A tryptophan on a strand of this bacterial cobalamin-binding protein offers a broad aromatic face to anything that docks beside it. Our starting point, a 78-residue helical minibinder, is modelled lying right across it. A prediction model supplies every structure and every effect on binding here, and none has been measured.

The target: MSARIISLLPSATEIVCALGLADQLVGISHECDYPPTIVGRPVLTEPKIDARRASAAIDHDVRALVRDGLSVYRIKIDVLQRLKPDLIITQDQCEVCAVSSTEVERAARDCFGNDVAIVSLKANTLDDILDDIARVAAATDRTSEGAAVIAQMRRRIDAIRERALQVHSRPRVACIEWIEPLMVGGNWIPELVTLAGGRYDLVQPGAHSPTITWVDLVAYAPEAIVVMPCGFKLPQTRTELSQLTDHSEWKTLPAVRNRRVYLADGNAYLNRPGPRIVESAELLAGLIQPGLFAAGIPPGSCARVD

The starting binder: NKFLEELEKIFEKLVKNSKRPISDEMLIKLFRHFVEQMEKLAEKKGVDAEDMSEKEIRELFIEWAKENGYEDLIKKMF

Modelled complex:
């Protein structure tokens, strides 16, 4: 009857819920946090690296997960078996790190043979995010609901893009995805900045987020900086901000001199390739072109660095 | 893959020594970056990564760390 769905990443949980399937979501990852109504559901994962301190207490739960030593999390086999899913949604991030998809496949085969479907999400661009929604929709017999979600997302993104055509200048933007090493946002971030009325010459659309040097950052001369470390909420970013702002070249940057440095929530927005990527576009538009878009900034999503 | 397995061991020590919780997504991005840096250095030295021993991979990492100013990090790990 109703498929029993496990989501192993935050964006997949948001997709499942956007398709109207929240009641069928029987299990989540340790990082899933939205919508709030899913918090407290059975958790199937734990951090592999941090879990070493508790390994003796959880040896029974993780024996099938520890194969190649290339995974970032462990799957709790006892929980997986009890939940008896029909569908597992997981992440297919990169060939170097494809181990997490491999671990999920091995665990599912060991527990259920071929009776469980696996969908692996692979978002690098805005179109990929929409395609992932369509793939989950197809796998859950929700093609009409998926098409409606995608159509609404496209309308909201296009509205930003069309209005941003009116701008008279496009500031150079740097989106700081990680402070040390210094990494700038790639993947869909160049597309978001461009459609929001900015200029982003640091990374080609769809390319993975690169590290850059401070020499590169100074030469780029950003006119606006968005500090949005992947996985960080604003308070956590504030605790590490001095690692960026104490650098000797910090005050030479145009964005700093012109007081256009912002913190933005890098957990809920910007770095999460789910349905709220539209809110991420609205957030960036409000920071980059505030005269047009400031009203669209999600509450609590950002702050200016003074 | 022996090269990736040894790099994961080294990477795990790096992350543990930072004593910061890092999201799964960010760990993947950092590891990708780390592997790319090691591959570039191996290529620069004319060495096939598939043929490297564990000792050679550790030595490659030590060289990378010295070139990038992380000598104190080496002392903490080894």
């Amino acid at each position: 009857m109703s498929a029993r769905i496990i989501s192993l990443l935050p964006s997949a949980t948001e997709i499942v819920c956007a398709l109207g399937l929240a009641d069928q979501l029987v299990g989540i990852s340790h990082e899933c946090d939205y919508p709030p109504t899913i918090v407290g559901r059975p958790v199937l994962t734990e951090p592999k690296i941090d879990a070493r301190r508790a390994s003796a207490a959880i040896d029974h739960d993780v024996r099938a997960l520890v194969r190649d030593g290339l995974s970032v999390y462990r799957i709790k086999i006892d929980v997986l078996q009890r939940l008896k899913p029909d569908l597992i949604i997981t992440q297919d991030q990169c060939e170097v790190c494809a181990v997490s998809s491999t671990e999920v496949e091995r665990a599912a085969r060991d527990c259920f043979g071929n009776d469980v479907a696996i969908v692996s999400l692979k978002a690098n661009t805005l179109d990929d995010i929409l395609d992932d929604i369509a793939r989950v929709a197809a796998a859950t017999d929700r093609t009409s609901e998926g098409a409606a979600v995608i159509a609404q997302m496209r309308r909201r993104i296009d509205a930003i893009r069309e209005r941003a055509l009116q701008v008279h200048s496009r500031p150079r933007v740097a989106c700081i995805e990680w402070i040390e090493p210094l990494m700038v946002g790639g993947n869909w971030i160049p597309e978001l900045v461009t459609l929001a009325g900015g200029r982003y010459d640091l990374v080609q659309p769809g390319a993975h987020s690169p590290t850059i040097t401070w020499v590169d950052l100074v030469a780029y001369a950003p006119e606006a900086i968005v500090v949005m470390p992947c996985g960080f909420k604003l308070p956590q970013t504030r605790t590490e901000l001095s690692q960026l702002t104490d650098h000797s070249e910090w005050k030479t940057l145009p964005a700093v001199r012109n007081r256009r440095v912002y913190l933005a929530d890098g957990n809920a927005y910007l770095n999460r390739p789910g349905p709220r990527i539209v809110e991420s576009a609205e957030l960036l538009a409000g920071l980059i072109q505030p005269g047009l878009f400031a009203a669209g900034i999600p509450p609590g999503s950002c702050a200016r660095v003074d | 893959n022996k090269f990736l397995e040894e790099l994961e061991k080294i990477f795990e020590k790096l992350v543990k020594n930072s004593k910061r919780p890092i999201s799964d997504e960010m760990l993947i991005k950092l590891f990708r970056h780390f592997v790319e840096q090691m591959e570039k250095l191996a290529e620069k030295k004319g060495v096939d990564a598939e043929d490297m021993s564990e000792k050679e991979i550790r030595e490659l990492f030590i060289e990378w760390a010295k070139e990038n100013g992380y000598e104190d990090l080496i002392k903490k790990m080894f």

That tryptophan is W178, and the binder covers it with R20 and I22 from a loop and M26 and L30 from its second helix. The same helix runs past the target's C94–A98 loop, while the first helix lies against target residues K48, I49 and L70. Each mutant is built on, and compared with, the best design so far, which we'll call the reference.

As far as binding the target goes, E8→N/K16→I/F31→L is predicted to be beneficial. On the first helix, E8 formed a salt bridge with the target's K48 and a hydrogen bond to its S71 backbone. N8 gives these up and hydrogen-bonds to the backbone of target V96 and A98, a job that suits a short amide able to both donate and accept. I16 puts a greasy side chain on target I49, where the lysine did little. On the second helix, L31 keeps the phenylalanine's contacts with target L70 and C97 and adds V96. The binder's R32 also gains a salt bridge to target E95. We can't divide the credit among the changes, and all three enter the reference.

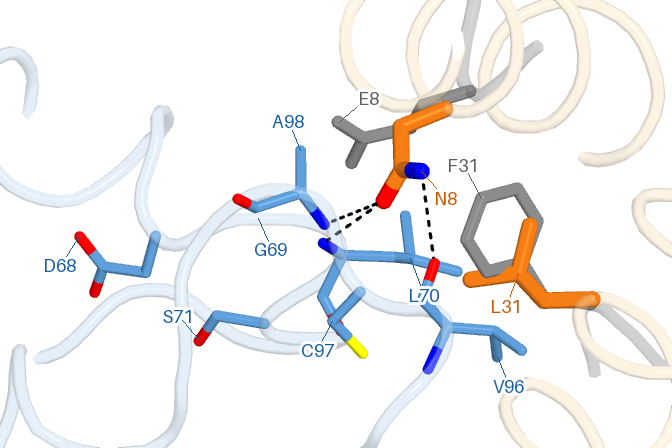
E8→N/F31→L near target L70, S71, V96, C97 and A98, with old side chains in gray, new ones in orange and target residues in blue. Only one of the repeated predictions is pictured each time, with dashes for its possible hydrogen bonds; the discussion ignores those that don't recur across predictions.

In silico, L4→Y/V15→K/R32→Y should sharply lower affinity for the target. The model cannot place this mutant with confidence, so we have only the old contacts to reason from. L4 rested on target A98 and V15 on target I49, while R32 paired with target E95 and lay along V96 and H208. A charge facing I49 and the loss of the salt bridge are both plausible costs. The reference stands.

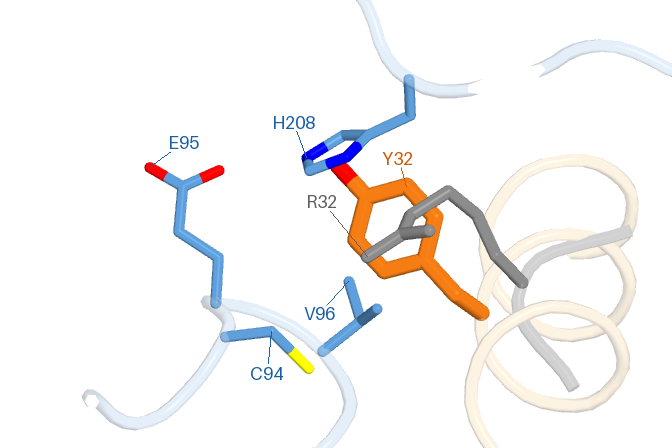
R32→Y with target C94, E95, V96 and H208.

Per the model, binding moves downward after E5→Q/K19→Y/I28→M. Q5 leaves target A98 and only grazes D68, and Y19 finds no lasting partner where the lysine touched target A51. M28, on the second helix, trades target C94 for V72, Q91 and Q93. The binder's L4 also slips off A98, and N8 loses its hydrogen bond there. A looser hold on that target loop may outweigh the new contacts, and the changes are dropped.

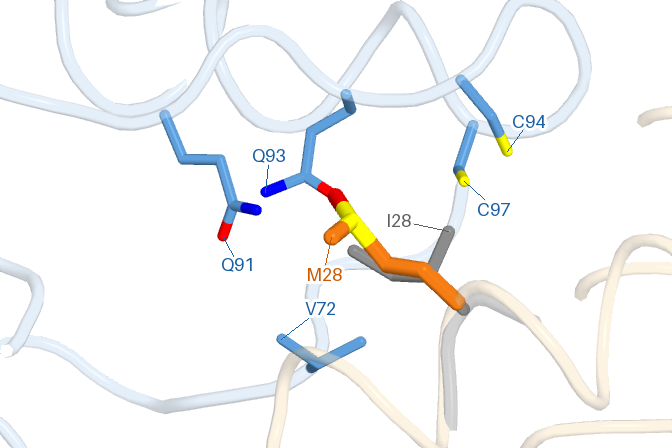
I28→M among target V72, Q91, Q93, C94 and C97.

Following K13→M/K19→G/E25→M, the binder is expected to hold the target more tightly. K13 had no regular partner, whereas M13 reaches from the first helix to V66 on a target helix. Near the start of the second helix, E25 touched target C230, and M25 extends that contact to N271 and P273. Flexible, uncharged methionine plausibly fits these spots better than a charge that must shed water. G19 gives up the loop's contact with target A51, a loss the mutant evidently tolerates. This becomes the reference.

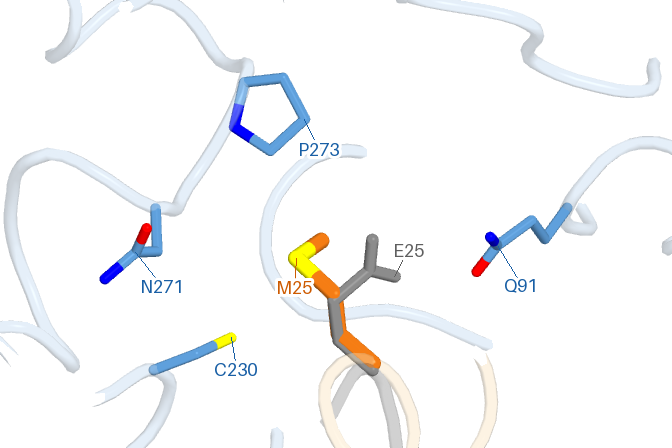
E25→M beside target Q91, C230, N271 and P273.

Consider P21→V/H33→Y/E39→R, which tends to worsen predicted binding. V21 meets target W178, where the proline only brushed F232 and Q236. Y33 loses the histidine's hydrogen bond to target T211 but lies against both T211 and P181. Position 39 has no stable contact either way. The whole binder shifts, gaining contacts with target V62 and R63 while N8 loses its hydrogen bonds to the V96 and A98 backbone. Removing a rigid proline from the binder's loop might cause that shift, though this mutant can't establish it. We keep the reference.

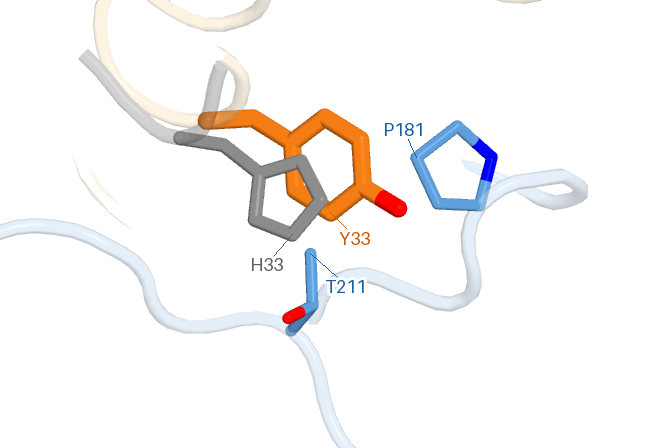
H33→Y next to target P181 and T211.

For binding, M26→L/K29→Y/R32→Q is predicted to be severely detrimental. No reliable placement emerges, and all three changes fall on the second helix. M26 nestled among target W178, M183 and C230, while K29 and R32 formed salt bridges with target E177 and E95. Neutral replacements leave both acids without those partners, and branched leucine may not fit where methionine did. None is kept.

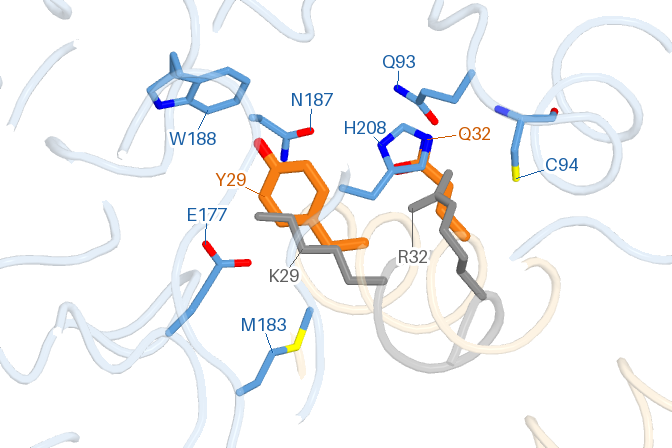
K29→Y/R32→Q with target C94, E177, M183, N187 and H208.

In silico, N8→E/M25→Q/L30→I should cut affinity steeply. Again the model finds no convincing complex. Glutamate cannot donate hydrogen bonds to the target backbone as N8 can, glutamine makes the contact with target C230 and P273 more polar, and isoleucine reshapes the side chain lying on target W178 and P181. The starting binder docked with E8, so that reversion may not be the whole explanation. The reference is unchanged.

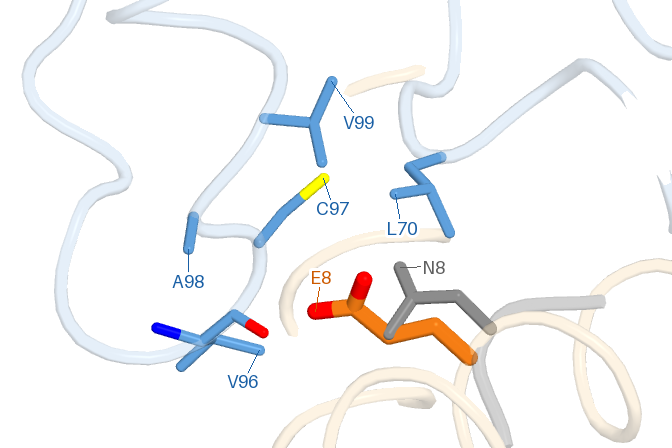
N8→E near target L70, V96, C97 and A98.

Modelled binding moves far downward after L4→A/I16→K/D24→S. A4 no longer reaches target V96, which L4 touches in the current reference. K16 barely meets target I49, whereas isoleucine spanned I49 and V62. At the start of the second helix, S24 replaces an aspartate that sat uncomfortably close to target E31, and adds a hydrogen bond to it. That looks like good chemistry, but it comes with lost hydrophobic contact and with N8 letting go of target A98. The mutant is set aside.

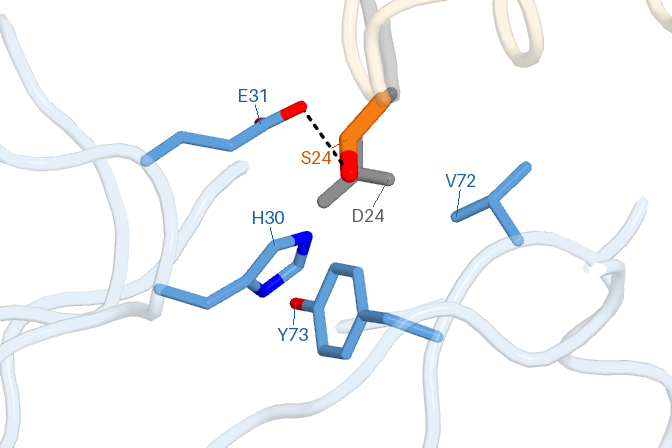
D24→S beside target H30, E31, V72 and Y73.

With M26→I/I28→D, the binder is expected to grip the target less tightly. I26 still touches target W178 and C230, but exchanges M183 for E177. D28 leaves target C94 for C97, bringing a charge to a loop that isoleucine met with plain hydrocarbon. N8's hydrogen bonds to that loop disappear too. Either change could be responsible, and neither is carried forward.

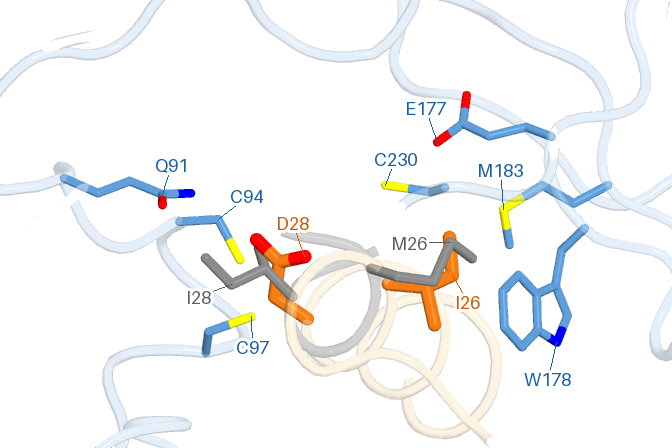
M26→I/I28→D with target C94, C97, E177, W178, M183 and C230.

Consider N17→A/H33→Y, which tends to improve computed binding. A17, on the first helix, just grazes target I58, where asparagine had no steady partner, and alanine is also the better helix former. Y33 again swaps the hydrogen bond to target T211 for contact with P181 and T211, and aromatic rings often sit well on proline. This time N8 keeps its hold, and the binder's M13 and K29 gain target V62 and M183. The earlier setback with Y33 therefore probably owed something to its companions, though neither mutant tests it alone. Both changes join the reference.

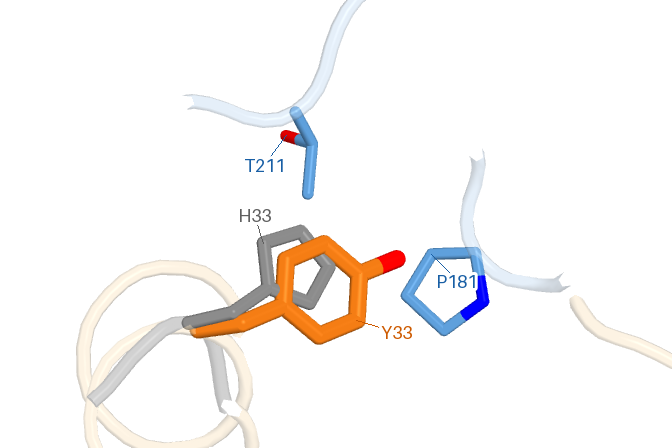
H33→Y alongside target P181 and T211.

Where binding is concerned, L4→M/E5→D/F78→L is predicted to be detrimental. M4 makes only glancing contact with target V96, and D5 loses the glutamate's faint touch on A98. At the binder's C-terminus, F78 lay against target R63 and hydrogen-bonded to it through the backbone, while L78 does neither, perhaps because a flat ring suits arginine better. N8 also loses its backbone hydrogen bonds. The reference stays.

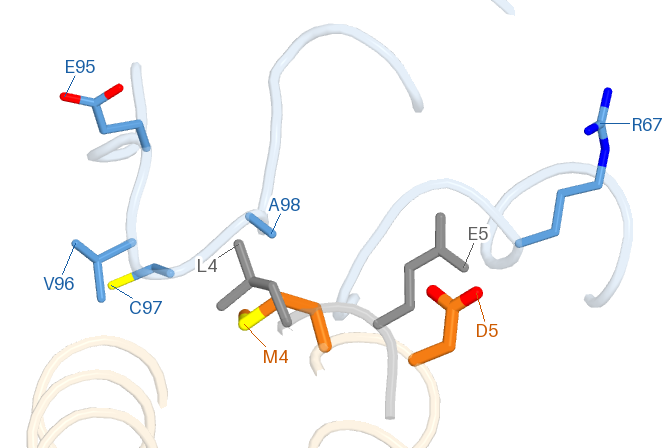
L4→M/E5→D near target R67, E95, V96, C97 and A98.

In silico, L4→F/N8→V/M26→R should greatly reduce affinity. The model has no dependable arrangement to show us. Valine's side chain cannot make N8's hydrogen bonds, and arginine would push a charge into the nonpolar niche formed by target W178, M183 and C230. Either seems costly, quite apart from the larger ring beside target V96. All three are discarded.

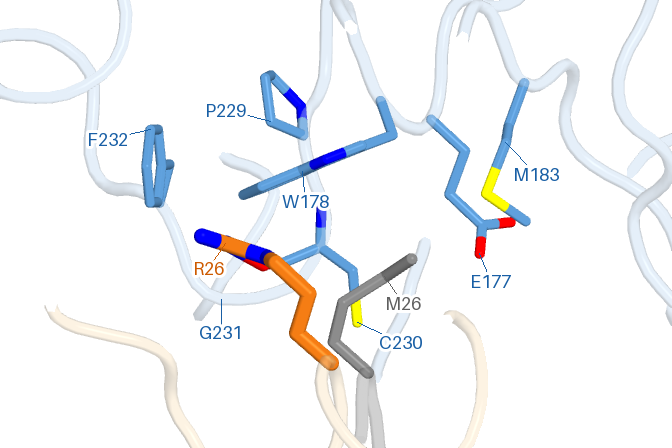
M26→R among target E177, W178, M183, C230 and F232.

According to the model, binding moves downward after L4→F/K76→Y. F4 still touches target V96, but its neighbor along the helix, N8, loses target A98, perhaps because the ring alters how the helix sits. On the binder's last helix, Y76 fails to keep the lysine's contact with target I58. We stay with the reference.

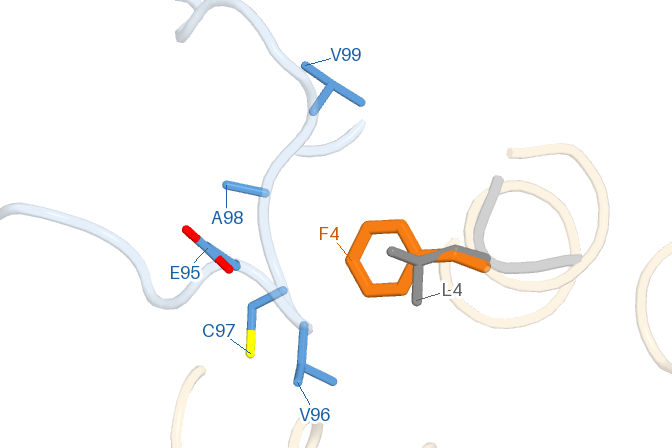
L4→F beside target E95, V96, C97 and A98.

Following L4→A/M13→S/D24→T, this binder is expected to attach less tightly. A4 again loses target V96, and small, polar S13 abandons target V62 and V66. T24 removes the charge clash with target E31, hydrogen-bonds to it and touches Y73, but N8's backbone hydrogen bonds go missing. Both replacements for D24 have come alongside hydrophobic losses, so their own worth remains open. These changes are not adopted.

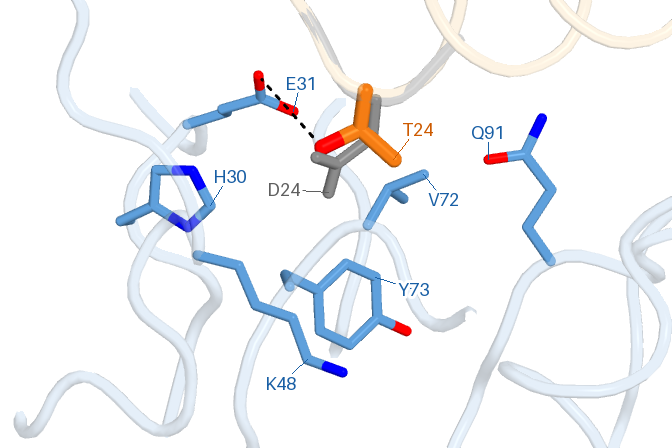
D24→T with target H30, E31, V72 and Y73.

The best design thus carries E8→N/K13→M/K16→I/N17→A/K19→G/E25→M/F31→L/H33→Y. Its interface is modelled with confidence, and its predicted binding is far better than the starting binder's.

The final binder: NKFLEELNKIFEMLVIASGRPISDMMLIKLLRYFVEQMEKLAEKKGVDAEDMSEKEIRELFIEWAKENGYEDLIKKMF

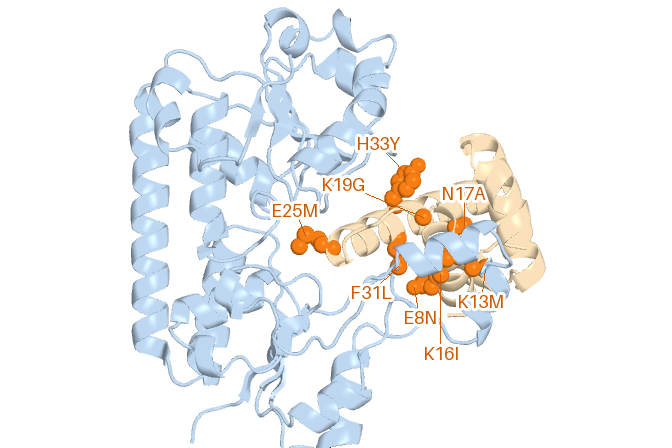
The whole final complex, with the target in pale blue, the binder in pale orange and side chains that differ from the start as orange spheres.

What the predictions favor is a hydrophobic second helix with well-placed positive charges. Binder I22, M26 and L30 cover target W178, M25 lies on target C230 and P273, and Y33 meets target P181. K29 and R32 answer the target's E177 and E95, as R20 does E240 from the binder's loop. Along the first helix, the model prefers nonpolar side chains at 13, 15 and 16, facing target I49, V62 and V66. At the C-terminus it favors keeping F78 against target R63.

The target's C94–A98 loop appears to want a short amide at binder position 8 for its backbone, surrounded by the aliphatic L4, I28, L31 and V35. Every losing mutant that could still be placed had lost N8's hydrogen bond to A98. Since changes always came in groups, the warnings are inferences, but the predictions argue against putting charges on the hydrophobic patches, neutralizing K29 or R32, replacing L4 or M26, and gaining contacts elsewhere at the expense of that loop.